Designing a minibinder against a DUF3846 protein

How can a small protein cover exposed hydrophobic side chains while accommodating the charges beside them? That is the problem posed by a largely helical site on a DUF3846 domain-containing protein from Amycolatopsis. All structures and binding effects here are model predictions, not experimental findings.

Target sequence: MTDLQALVVTPDGEIEEKYLPASTMDFLDALHATINCDTAEAVRLGPDGRRATMWVDVDARLPMANDYATALVFAFNGDVHQRYYGTAVFLGAPDRAGDDTSLPDEAAIFLRHVMFRIKRGNLSVRNFREGDF

Starting binder, 89 residues: SKFPIEGLNEEVVKEIAKRFDLGVEIEQEGDLVYIDLFDPKDPEKTWIVSFAYRASDEEKRILFILGNKDGEMFELNSKDEVIEFLENR

Co-folded model of the target and the binder:
Amino acid sequence: MTDLQALVVTPDGEIEEKYLPASTMDFLDALHATINCDTAEAVRLGPDGRRATMWVDVDARLPMANDYATALVFAFNGDVHQRYYGTAVFLGAPDRAGDDTSLPDEAAIFLRHVMFRIKRGNLSVRNFREGDF
Amino acid sequence: SKFPIEGLNEEVVKEIAKRFDLGVEIEQEGDLVYIDLFDPKDPEKTWIVSFAYRASDEEKRILFILGNKDGEMFELNSKDEVIEFLENR
Repeated sequence: MTDLQALVVTPDGEIEEKYLPASTMDFLDALHATINCDTAEAVRLGPDGRRATMWVDVDARLPMANDYATALVFAFNGDVHQRYYGTAVFLGAPDRAGDDTSLPDEAAIFLRHVMFRIKRGNLSVRNFREGDF
Repeated sequence: SKFPIEGLNEEVVKEIAKRFDLGVEIEQEGDLVYIDLFDPKDPEKTWIVSFAYRASDEEKRILFILGNKDGEMFELNSKDEVIEFLENR
């Protein structure tokens, strides 16, 4: 398959399934358009950074803090040391060749479960603002 | 985690909830159904354990379990881990 399956999490907590081109040039263009950024950074998630990868705007632009993405980093990693901003795109970990991969089903289900808990429980987005770290 | 967890479905979760005097709330979002356990005496009804199964699974077999301890989430992987988590809260 030439497309990569991603989950997109917006600052208002919307989750969207998206398919991104696997070719490097087309991938970066689609990723930047999805985030609406000039440059994205990769945040490695899970044990040894191998469960998933989150892509976000490296410039951390305001006003759109994404406390859902911040909470997801905490859920995947057990800690978090910064606040993330803008739309976040979740993909799999890179393969051995360093190529991007689709988000595995297990990580997608974990992500969706965590999002459901945030929206309904004490993992509210307010708990991950500056005073909670 | 894409495989059902041995010995856990919605009916068994409800039996566990009854054993521990916990409230149960069930809600579907998309193709997943979530079962939350909470202390009914807690006015905030903060979830303690949350289970997920696929809505299409007629046997309602549990795929994922999250435990909540003071806002920190733990993946639980068996019925015994759920019981231990509930006993130690």

Each candidate modifies the parent sequence, the best binder so far, and is compared with it.

Problem. The starting binder has no reliable pose, so A52, on its third strand, has no defined partner. What does A52V do?

Solution. The modelled interface improves greatly, and this becomes the parent sequence. V52 rests against target I109 and H113. Valine suits a strand and probably adds enough hydrophobic surface to seat it on the helix.

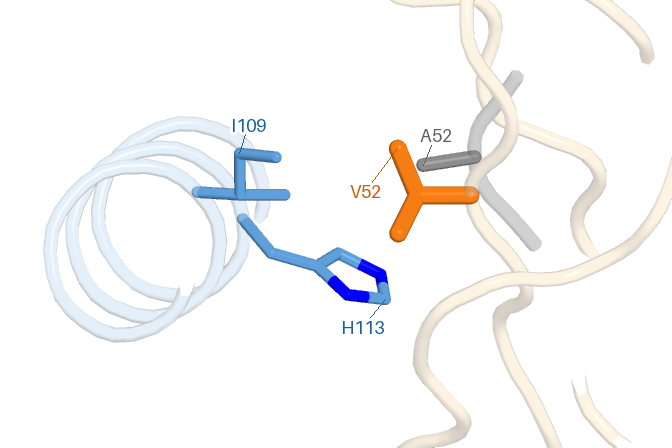
A52V beside target I109 and H113, with the old side chain gray, the new one orange and target residues blue. Here and below, any dashes link polar atoms that lie close in one sampled model; the text follows the consensus of the predictions, so the two can differ.

Problem. Binder loop residue G30 makes no lasting contact with the target. How does G30E fare?

Solution. It ranks higher and is carried forward. E30 forms a salt bridge with target R112, a likely source of the gain, since glycine offers no charge to pair with.

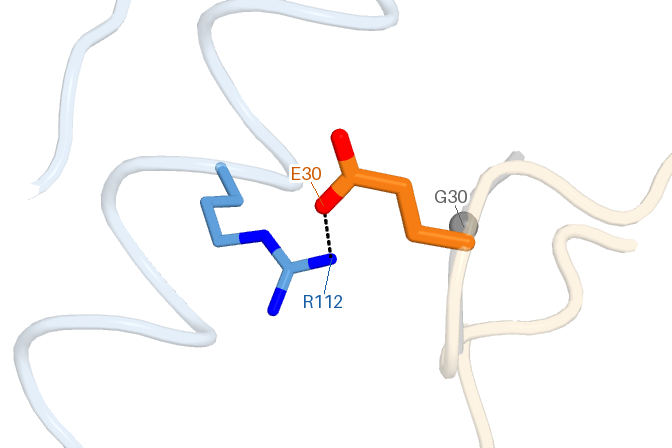
G30E with target R112.

Problem. N68, on the binder's fourth strand, only grazes target L123. What follows from N68M?

Solution. The modelled interaction gets weaker. M68 packs against L123, but binder W47 loses its contact there, so methionine may merely displace an existing partner.

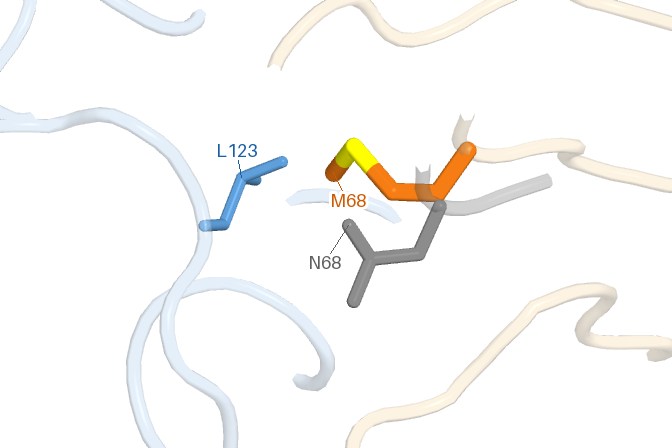
N68M with target L123.

Problem. In the binder's loops, T46 brushes target N122, and G71 brushes target L123 and S124. What if T46H and G71T are combined?

Solution. The candidate ranks lower. H46 lies against N122 and T71 skims L123, but binder E30 and D31 lose their salt bridges to target R112. That loss may outweigh the new packing, though neither substitution can be blamed individually.

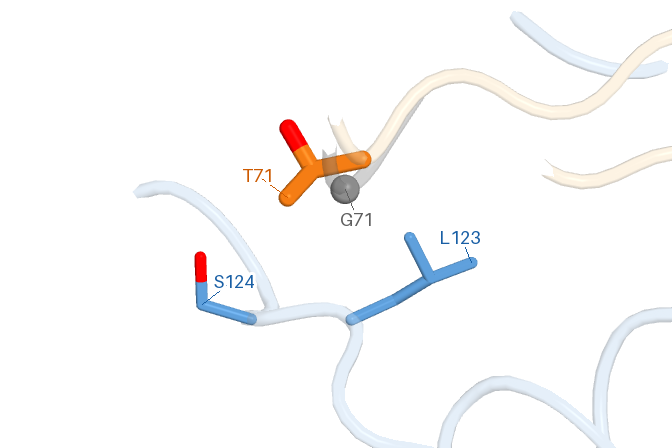
G71T with target L123 and S124.

Problem. L32, on the binder's second strand, sits against target I109 and R112. How does L32F compare?

Solution. It is a much poorer predicted binder. F32 keeps those partners and binder M73 reaches target A75, but binder D31, R54 and L66 lose target R112, D105 and V114, respectively. The larger ring probably shifts the binder across the site.

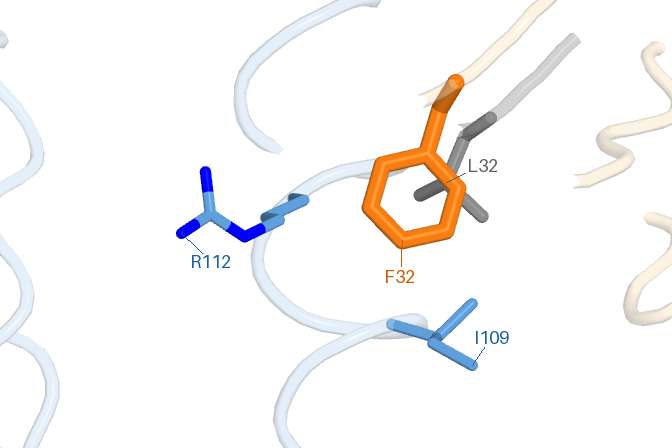
L32F with target I109 and R112.

Problem. Binder loop residue E44 makes glancing contact with target N122. What does E44N change?

Solution. The ranking hardly moves, and the parent sequence stays. N44 has no stable target partner, while binder M73 gains contact with target I118. The charge at position 44 appears to matter little.

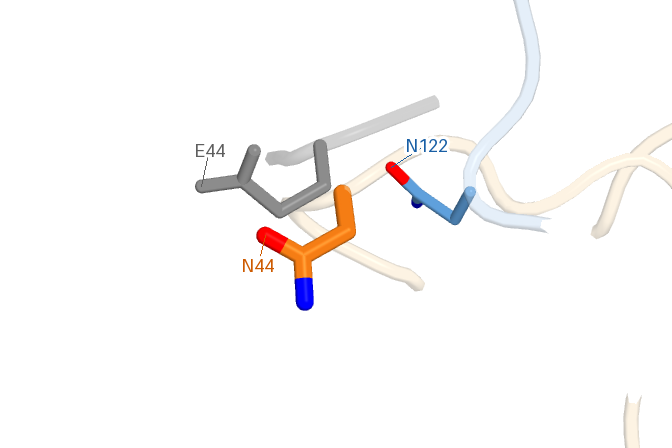
E44N with target N122.

Problem. In the current parent sequence, V52 leans on target H113. What happens with V52F?

Solution. The modelled interface deteriorates sharply, and no dependable pose remains. Taken with the alanine result, this suggests a space that valine fills and phenylalanine overfills.

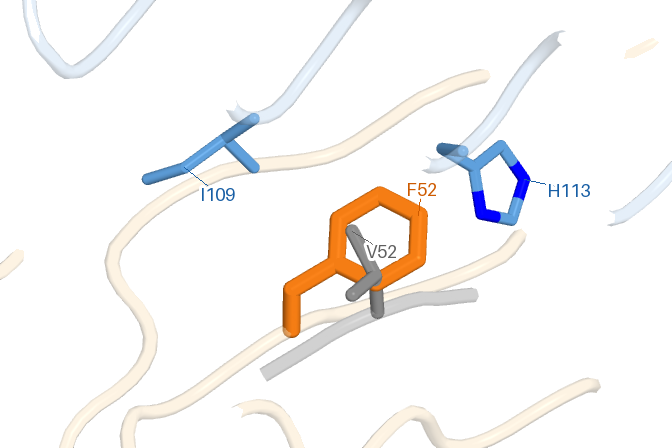
V52F with target I109 and H113.

Problem. E29, on the binder's first strand, lies against target F116 and forms a salt bridge with target R120. What is the effect of E29L?

Solution. The candidate ranks lower. L29 retains F116 but cannot pair with R120, and the bridges from binder E30 and D31 to target R112 also disappear. This arginine-rich edge seems to favor an acid over extra hydrophobicity.

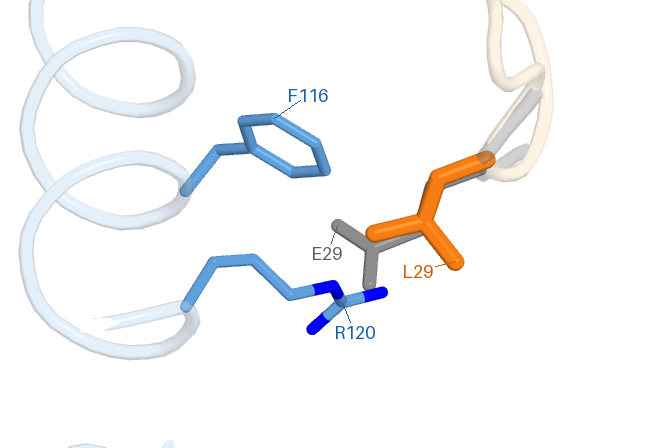
E29L with target F116 and R120.

Problem. S50, on the binder's third strand, hydrogen-bonds to target H113 and touches target R117. How does S50R fare?

Solution. It is a far poorer predicted binder, with no trustworthy pose. A long, positive side chain plausibly crowds the helix and repels R117.

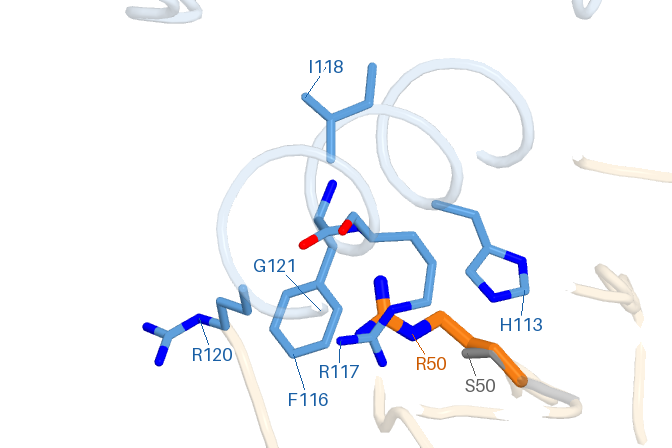
S50R laid onto the parent's pose, with target H113, F116, R117, I118, R120 and G121.

Problem. Binder L32 contacts target I109 and R112, while E75, on the fifth strand, pairs with target R51 and lies against target F110. What do L32I and E75F do together?

Solution. The candidate ranks far lower and cannot be placed with confidence. Removing the acid opposite R51 could be responsible, as could the altered branching at position 32; this candidate cannot separate them.

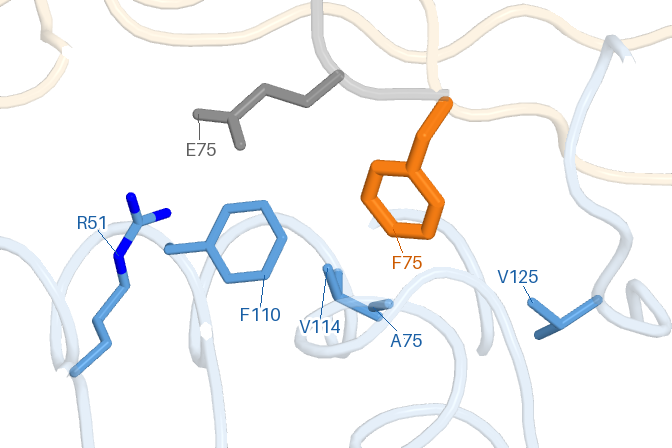
E75F with target R51, A75, F110, V114 and V125.

Problem. The binder's first residue, S1, just reaches target E106. What comes of S1D?

Solution. The modelled interaction is essentially unchanged, and the substitution is not kept. D1 sits near the like charge of E106, but a mobile chain end can probably absorb the repulsion.

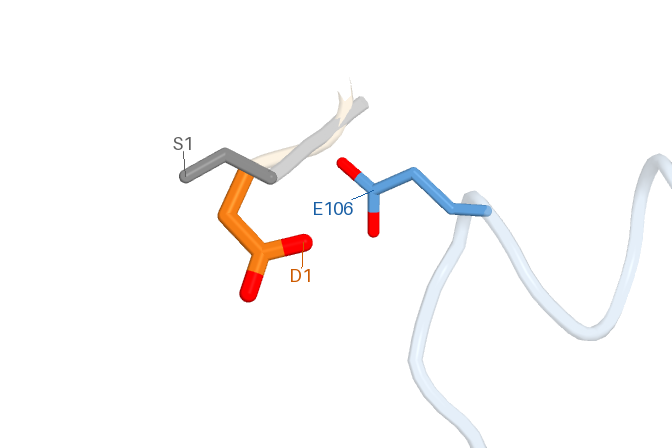
S1D with target E106.

Problem. Binder G71 lightly touches target L123 and S124. How does G71S compare?

Solution. The modelled interface deteriorates. S71 only skims target L123 and N127, which does little to explain the result. Both candidates replacing this glycine rank lower, so the loop may need its backbone freedom.

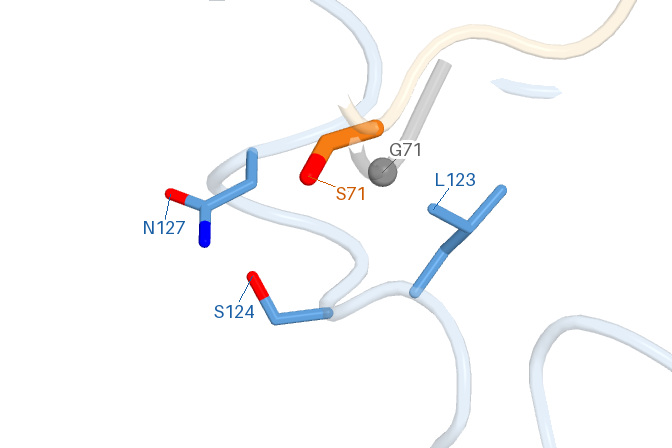
G71S with target L123, S124 and N127.

Problem. Y34, on the binder's second strand, covers target H113 and F116. What does Y34F do?

Solution. It ranks about level, and tyrosine stays. F34 keeps both partners, suggesting that the hydroxyl is dispensable. New contacts, a backbone hydrogen bond from binder K2 to target E106 and packing of binder M73 on target R117 and I118, bring no net gain.

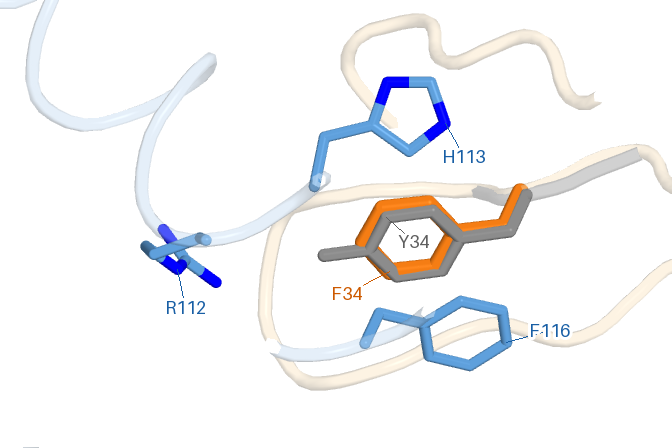
Y34F with target R112, H113 and F116.

Problem. Binder L32 rests on target I109 and R112, and M73, on the fifth strand, on target V114 and L123. What follows from L32A with M73H?

Solution. The modelled interaction gets much weaker. A32 loses steady contact, and H73 keeps L123 but exchanges V114 for target R117. Binder R54 gains target I109, yet binder E29, E30 and D31 lose their bridges to target R120 and R112. Reduced hydrophobic packing may loosen the acidic edge, though either substitution could be the cause.

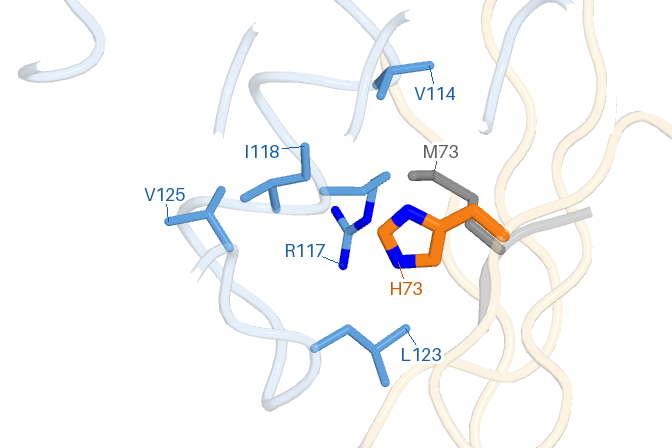
M73H with target V114, R117, I118, L123 and V125.

Problem. Binder E44 grazes target N122, and F64, on the fourth strand, packs against target E106, I109 and F110. How do E44Q and F64S fare together?

Solution. The candidate is a much better predicted binder and becomes the parent sequence. Q44 has no lasting partner, while S64 touches and hydrogen-bonds to target H113. Binder F3 settles on target D105 and I109, and binder S50 now packs against H113. Removing the ring may let the sheet sit closer. The neutral E44N result points toward F64S, but neither substitution is tested alone.

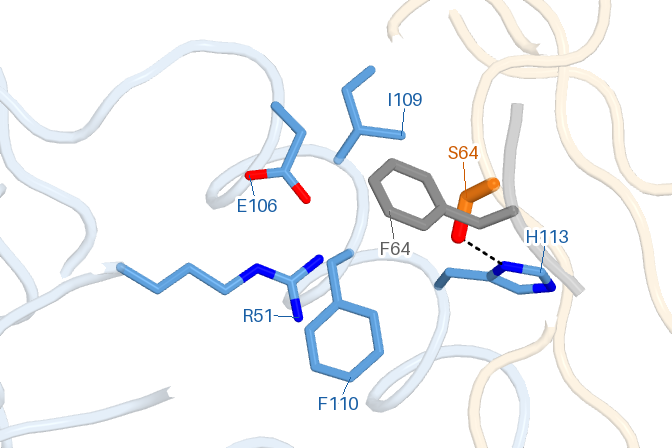
F64S with target R51, E106, I109, F110 and H113.

Problem. Binder S50 now both packs against and hydrogen-bonds to target H113. What does S50D change?

Solution. The ranking is much the same, so serine stays. D50 keeps the H113 contacts and adds packing and a salt bridge with target R117, but binder D36 loses its own bridge to R117. One ion pair apparently replaces another.

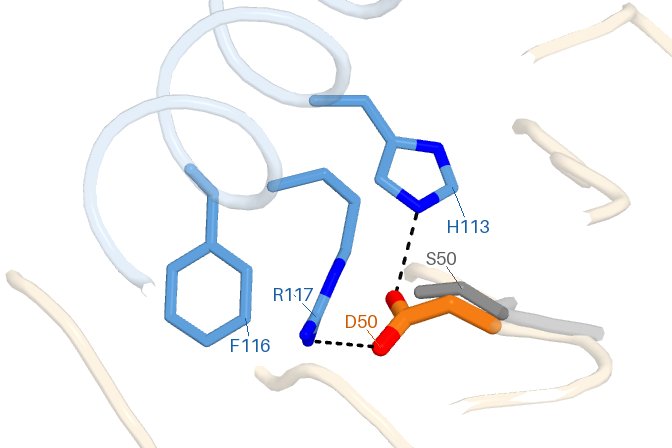
S50D with target H113, F116 and R117.

The best design overall carries A52V, G30E, E44Q and F64S. It ranks far higher than the start and has a confidently predicted interface.

Final binder: SKFPIEGLNEEVVKEIAKRFDLGVEIEQEEDLVYIDLFDPKDPQKTWIVSFVYRASDEEKRILSILGNKDGEMFELNSKDEVIEFLENR

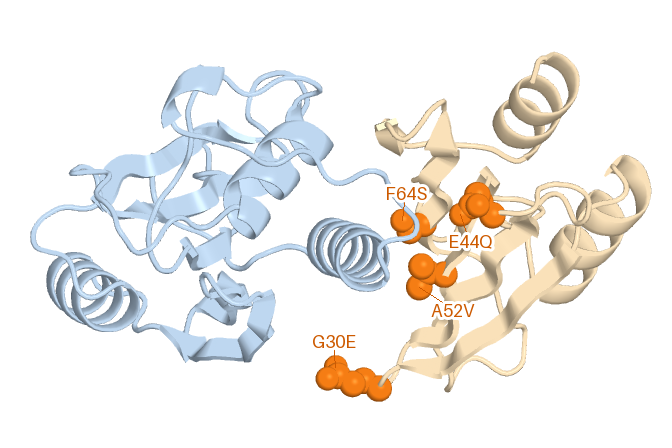
The final complex, with the target pale blue, the binder pale orange and side chains that differ from the start as orange spheres.

The predictions favor a binder sheet fitted closely to the target helix bearing I109 and H113. At its center, the binder does best with valine at 52, leucine at 32, an aromatic ring at 34 and small polar side chains at 50 and probably 64 that hydrogen-bond to H113. Hydrophobic F3, L63, L66 and M73 extend the binder's coverage over target I109, V114 and L123.

Around this core, the predictions favor complementary charges: binder E30 and D31 opposite target R112, E27 opposite R120, D36 opposite R117, E75 opposite R51, and R54 opposite D105. They also favor keeping the binder's E29, N68 and G71. The changes to avoid are phenylalanine at binder positions 32 or 52, arginine at 50, and new contacts that cost existing ones.